Reshaping a minibinder against the antirestriction protein ArdA

The binder covers a patch of ArdA from Flavobacteriales where strands, a loop and part of a helix come together. This surface offers aromatic and aliphatic side chains, acidic groups and exposed backbone.

The target sequence, possibly one domain of the protein, is: MANLLNCLDTVSIYVGTYRKYNEGSLFGKWLNLSDYSDYNELMEAMKDLHKDEEDPEFMFQDYECSPFFVNLKLISESYLSRDIYEIADQINTSGLEVEVVEAYLDCIGYYSKDLDELLERISDSYYGEYDSDEDFAQHILEEDGTIPENLPSVLYIDWEMTAKHIMYDYSASNGYYFRN

The starting binder, 71 residues long, is: SDEEIRAEIQEVVAEKKEILEEVEELQEEIEAAEERGDGEGAARLEERLEEVAEEWRRAFRRKDRLEAELQ

Computed backbone of the complex, before any changes:
Amino acid sequence: MANLLNCLDTVSIYVGTYRKYNEGSLFGKWLNLSDYSDYNELMEAMKDLHKDEEDPEFMFQDYECSPFFVNLKLISESYLSRDIYEIADQINTSGLEVEVVEAYLDCIGYYSKDLDELLERISDSYYGEYDSDEDFAQHILEEDGTIPENLPSVLYIDWEMTAKHIMYDYSASNGYYFRN
Amino acid sequence: SDEEIRAEIQEVVAEKKEILEEVEELQEEIEAAEERGDGEGAARLEERLEEVAEEWRRAFRRKDRLEAELQ
Repeated sequence: MANLLNCLDTVSIYVGTYRKYNEGSLFGKWLNLSDYSDYNELMEAMKDLHKDEEDPEFMFQDYECSPFFVNLKLISESYLSRDIYEIADQINTSGLEVEVVEAYLDCIGYYSKDLDELLERISDSYYGEYDSDEDFAQHILEEDGTIPENLPSVLYIDWEMTAKHIMYDYSASNGYYFRN
Repeated sequence: SDEEIRAEIQEVVAEKKEILEEVEELQEEIEAAEERGDGEGAARLEERLEEVAEEWRRAFRRKDRLEAELQ
């Protein structure tokens, strides 16, 4: 059975309130978002945690997540997107790992505010994970046939310089490679 | 220098995270002490909790000041 909320498995928030903070209390609890099926269930858990307050104003005093949640403005000290579970589901069903989405945003940046278009662009430009620019360049050139199969062993390719040239057309972050 | 300020912000962020982890542990310990009827133990733990909460608030304000210096 597929885990449709996979990118939320590592997302947690420490839920306090501004009232308690202003009174000198850090009463709260770490909640893992994958423990809940949707935003409403999470909200009910947060309200139950602070049920001594009739209308709590939540303060997310810390949170652990992939940086792309912050980059997409889904989580901050005072904000949690109502759409965070739906957005996580779109990412999970895209077939892209969260780390690949994060790497793309880090080295290429935003292509579009439409999440489906962003995920499609990432998928179309993604070339895989490599240990170095040299390994990536070798893979690309061997696959397109630029490197002869029977290259004499006395000849050596300067992979450092070759990779520098190849990387004019590509970007990488954390070992994940994308076409510009 | 902006580099020194950014490094200090990272240290404060790590400090704040460690404090919240201690806060959650103390809350669990207080609950356990109350369940076993150890009112003096719970009171000592609550005193410690107030101390770490003040540490967190100071770190929170320090982070705000450092971020203002970068602007």

All structures and outcomes here are computed, and none has been checked by experiment. The binder faces the target with positions 17, 20, 21, 23, 24 and 27 of its first helix and 53, 56, 57 and 60 of its second. Each step makes replacements in the best binder so far, called the reference, and is judged against it.

Would F60M tighten or loosen the grip on the target? Neither, the prediction says. Binder F60 lies against target Y21, M59 and E77, whereas methionine finds no lasting partner, and binder R57 also stops leaning on target G24. The ring's contacts seem dispensable, and the starting design remains the reference.

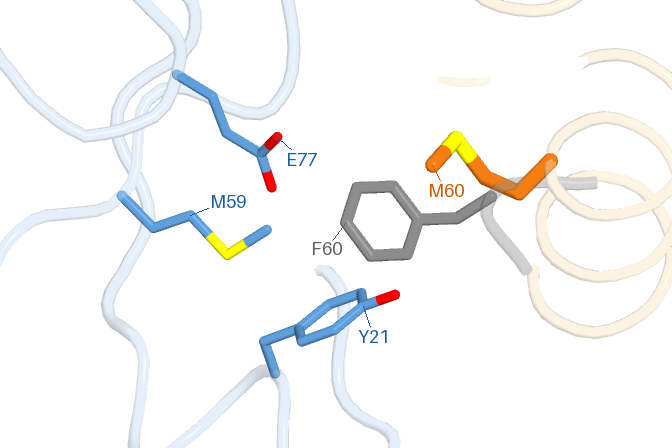
F60M beside target Y21, M59 and E77, with the old side chain gray, the new one orange and target residues blue. Here and below, any dashes link polar atoms that lie close in one sampled model; a bond that most other predictions lack is treated as absent in the text.

In which direction does W56T+R57N shift affinity? Predicted affinity drops sharply. In the reference, W56 rests against target Y21, L26 and Q61, while R57 touches target Y21 and hydrogen-bonds to the backbone of target G24. The variant cannot be placed reliably. Shorter polar side chains probably fail to cover this patch, though the blame cannot be divided between them.

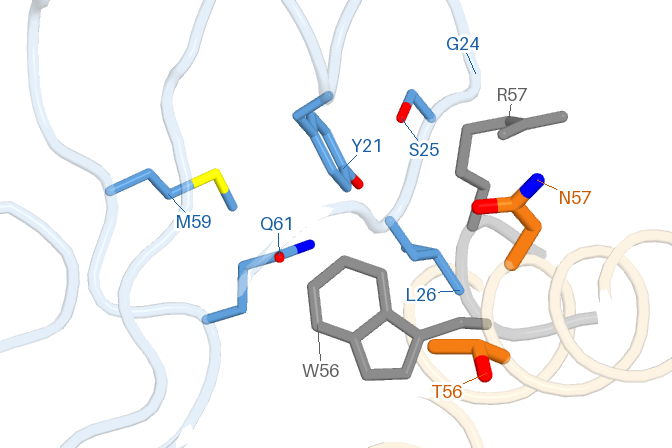
W56T+R57N near target Y21, G24, L26 and Q61.

Does L20W+E24A+Q27H reduce the binder's affinity? Yes, the computed loss is large, and the binding position becomes uncertain. In the reference, L20 nestles against target Y14, Q61 and D62, while E24 and Q27 hydrogen-bond to the target backbone at W30 and G28, respectively. Tryptophan may be too bulky, and alanine has no side-chain group for hydrogen bonding, but any of the replacements could be responsible.

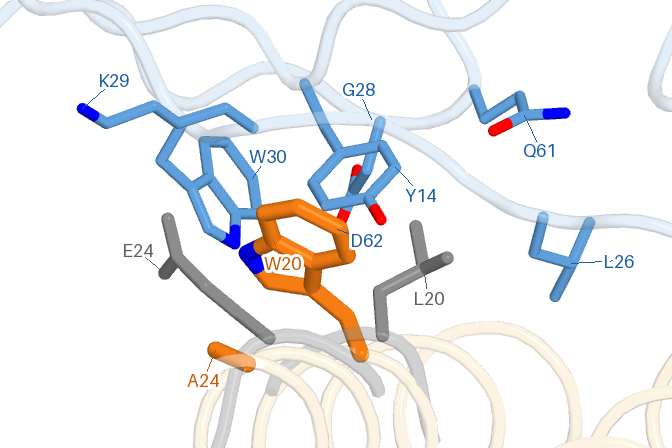
L20W+E24A near target Y14, W30, Q61 and D62, with the variant laid onto the reference pose.

Would Q27I+W56L make the binder better? Probably not; it is predicted to be far worse, with no trustworthy placement. Isoleucine cannot reproduce the bond from binder Q27 to target G28, and leucine offers target Y21, L26 and Q61 less surface than tryptophan does. Weakening both helices' contacts at once may be too much.

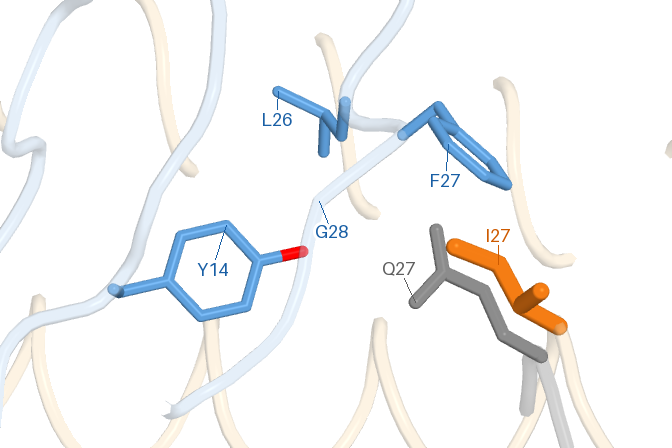
Q27I beside target Y14, L26, F27 and G28.

What is the impact of L20K on binding strength? Modelled binding strength falls steeply, and no dependable complex emerges. This replacement stands alone, so position 20 itself matters. Lysine presumably puts a charge where leucine sits snugly against target Y14 and Q61, and the nearby acid of target D62 apparently does not compensate.

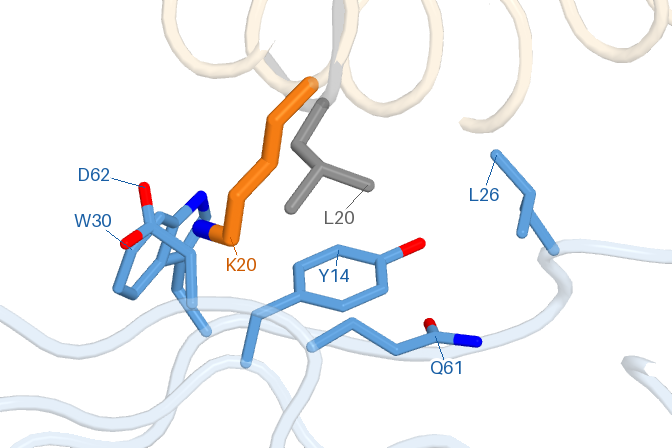
L20K near target Y14, Q61 and D62, with the variant superimposed on the reference pose.

Would the E24Q variant be preferred over the reference? No, neither is expected to bind better, so E24 stays. Glutamine lies against target W30 and hydrogen-bonds to its backbone just as glutamate does. This suggests that the position calls for reach and hydrogen bonding more than for charge.

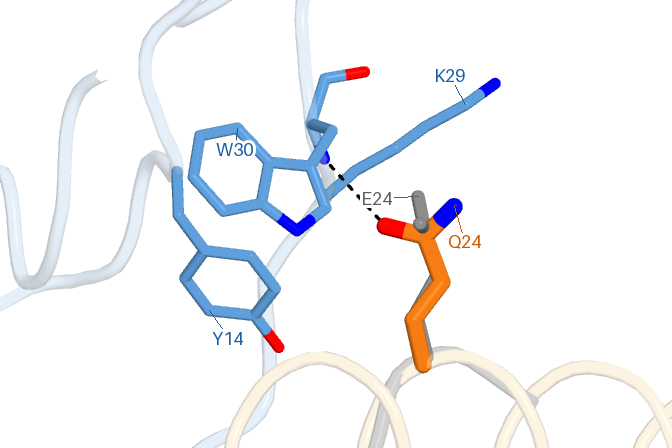
E24Q beside target Y14, K29 and W30.

Would K17R tighten or loosen the grip? It is predicted to tighten it, and R17 is carried forward. Lysine forms salt bridges with target D62 and E64. Arginine keeps the bridge to D62, lies against that residue and adds a hydrogen bond to the backbone of target Y63. Binder E21 also no longer sits close to the like charge of target E64. Either the new bond or the eased repulsion could contribute.

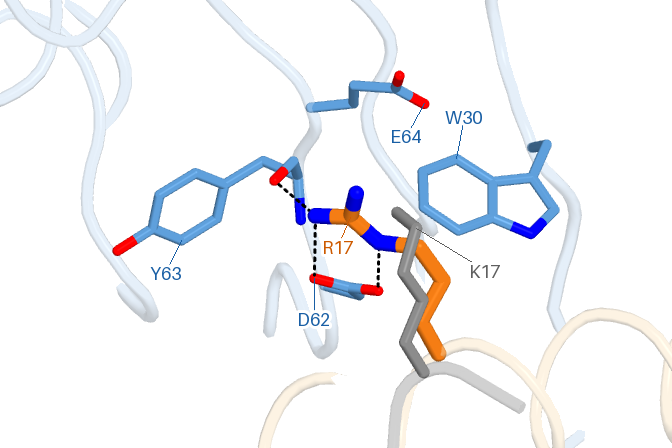
K17R beside target W30, D62, Y63 and E64.

Which way does L20F+E21K move affinity? Far downward in the prediction, leaving the binder without a convincing position. Binder E21 only grazes target W30, so suspicion falls on exchanging L20 for a larger, rigid ring against target Y14, Q61 and D62. The pairing leaves that unproven.

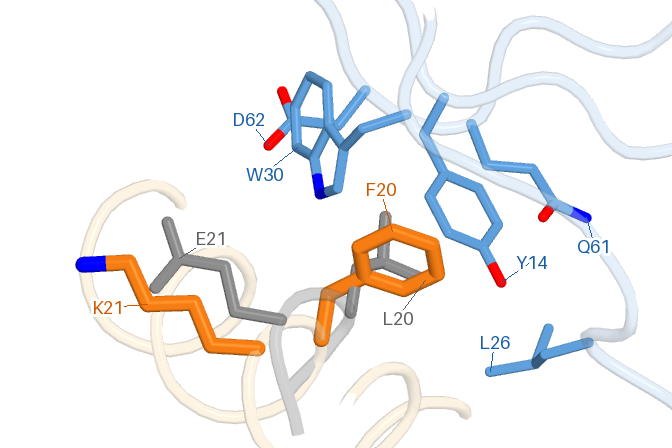
L20F+E21K near target Y14, W30, Q61 and D62, with the variant laid onto the reference pose.

Does R17T+A53T reduce affinity? No, computed affinity stays about level, and the reference is kept. Binder T17 hydrogen-bonds to target D62 but gives up the salt bridge and the bond to target Y63. Binder E21 again approaches target E64, and R57 loses its packing against target G24. T53 touches target L26 as alanine does. It may offset a loss at position 17, but the contacts alone do not explain the tie.

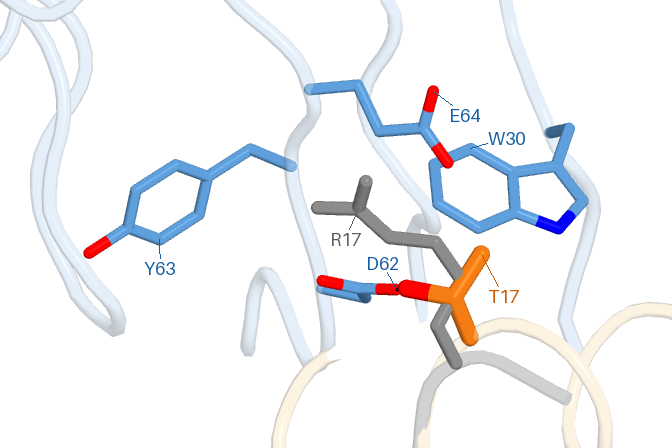
R17T beside target W30, D62, Y63 and E64.

Would Q27F make the binder better? Probably not; the modelled result is worse. Glutamine lies against target F27 and bonds to the backbone of target G28. The new ring touches target L26 and F27 but cannot make that bond, and binder R57 again loses packing against target G24. In this design, the added hydrophobic contact seems not to repay those losses.

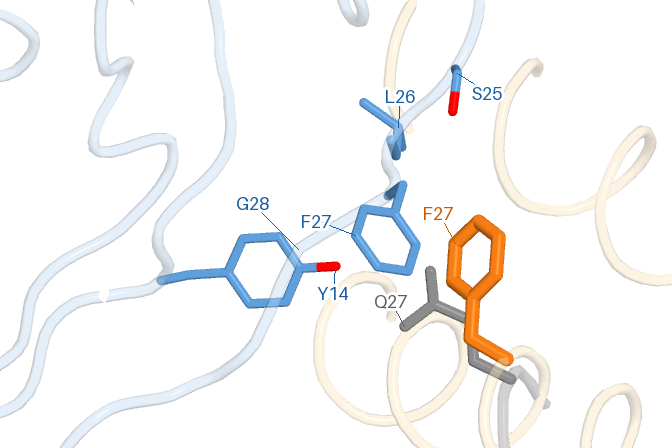
Q27F beside target L26, F27 and G28.

How does R17Y+L20V+F60M affect binding strength? Predicted strength decreases greatly, and the variant's placement is unreliable. Tyrosine cannot form a salt bridge with target D62, and valine may fall short of target Y14 and Q61. Since F60M alone makes little difference in the starting design, the first-helix replacements are the likelier causes.

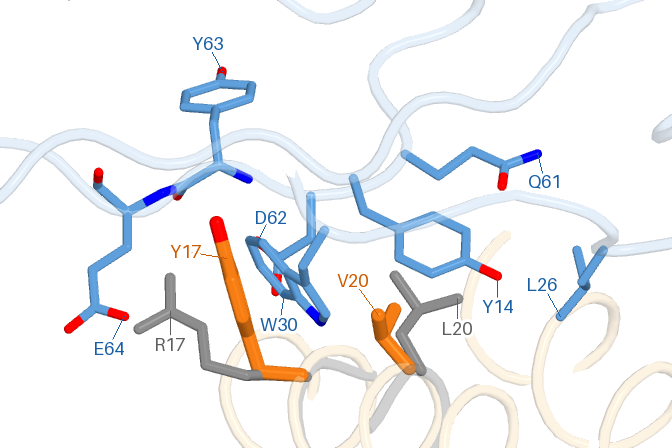
R17Y+L20V near target Y14, Q61, D62 and Y63, with the variant overlaid on the reference pose.

Would L20R+V23I+E24K be preferred for engaging the target? No, the reference is expected to bind far better, and the variant has no credible bound arrangement. Arginine brings charge to position 20, as lysine does in L20K, while binder K24 could repel target K29, which E24 touches in the reference. Any effect of V23I, next to target L26, is masked.

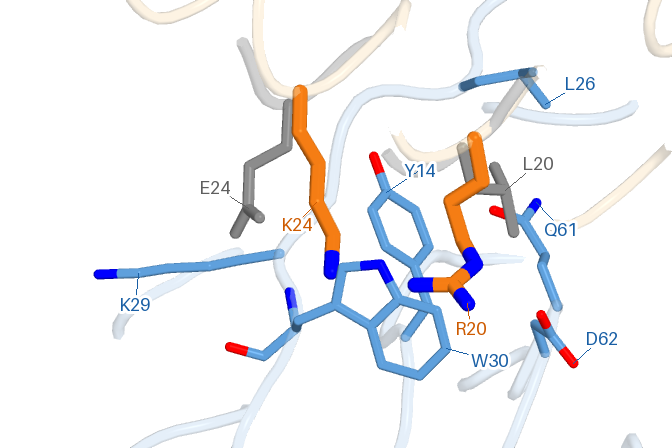
L20R+E24K near target Y14, K29, W30 and D62, with the variant laid onto the reference pose.

Would E21Y+A53E tighten or loosen the grip? The modelled grip tightens, and both replacements are kept. Where glutamate only brushes target W30, binder Y21 rests against it and hydrogen-bonds to target E64. Binder E53 keeps alanine's contact with target L26, adds target S25 and bonds to the L26 backbone. Binder L20 gains contact with target W30, although R57 and F60 leave target Y21, and F60 also leaves target M59. The gains seem to outweigh the losses, but neither replacement can take the credit alone.

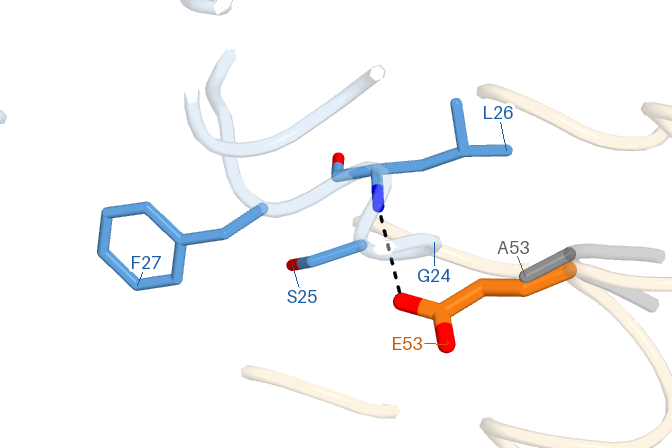
A53E beside target G24, S25, L26 and F27.

In which direction does V23I+E53T+R57F shift affinity? Upward, by prediction, and all three enter the reference. Binder I23 touches target L26 as valine does. T53 also stays on L26 but loses the backbone bond and the contact with target S25. F57 gives up arginine's backbone bond to target G24 and spreads across target Y21, G24 and L26. Broader nonpolar coverage plausibly outweighs the lost hydrogen bonds, though the individual shares are unknown.

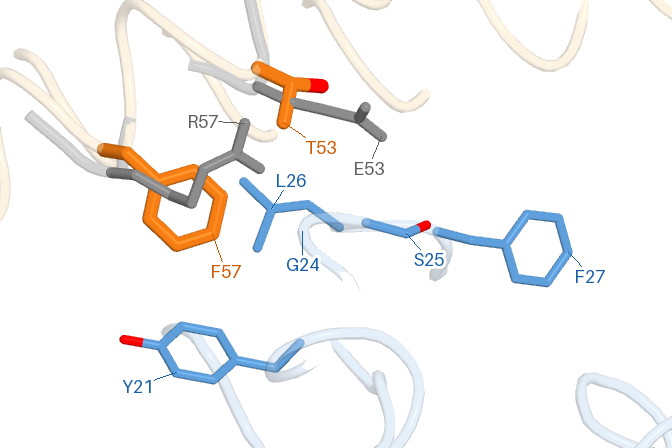
E53T+R57F beside target Y21, G24, S25 and L26.

Does E24Q+Q27F reduce affinity? No, expected affinity is about unchanged, and the reference stands. Binder Q24 preserves the contacts with target K29 and W30, backbone bond included. Phenylalanine at binder position 27 again trades the bond to target G28 for contact with target L26. The contacts do not explain why Q27F is costly earlier and tolerated here; E24Q or the altered neighbors may cushion it.

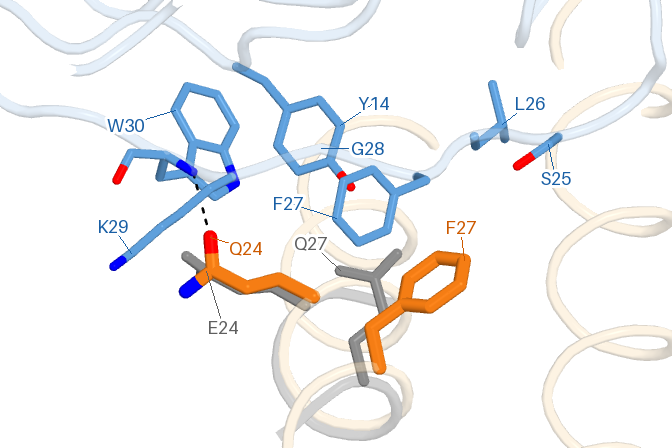
E24Q+Q27F beside target L26, F27, G28, K29 and W30.

The best design overall carries K17R+E21Y+V23I+A53T+R57F. It is predicted to bind far better than the start, with a confidently modelled interface.

Its sequence is: SDEEIRAEIQEVVAEKREILYEIEELQEEIEAAEERGDGEGAARLEERLEEVTEEWFRAFRRKDRLEAELQ

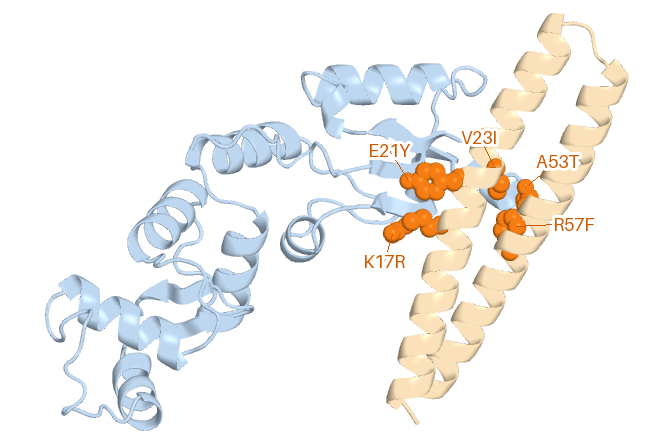
The whole final complex, with the target pale blue, the binder pale orange and side chains that differ from the start as orange spheres.

Against this target, the predictions favor leucine at binder position 20, seated on target Y14, W30, Q61 and D62, and tryptophan at 56, on target Y21, L26 and Q61. Every variant that replaces either fares far worse, though only L20K is tested alone. Around target L26 they favor largely nonpolar coverage, supplied jointly by binder I23, T53 and F57. Binder position 60 appears to matter little.

Elsewhere the predictions favor side chains that can hydrogen-bond: arginine at 17 for the target's acidic D62 and E64 and its Y63 backbone, tyrosine at 21 for target W30 and E64, and glutamate or glutamine at 24 for the target W30 backbone. Glutamine is the safer choice at 27, where phenylalanine is tolerated only in one setting. They argue against positive charge at binder position 20 and, less directly, against a ring or a shorter side chain there, a smaller residue at 56, and alanine or lysine at 24.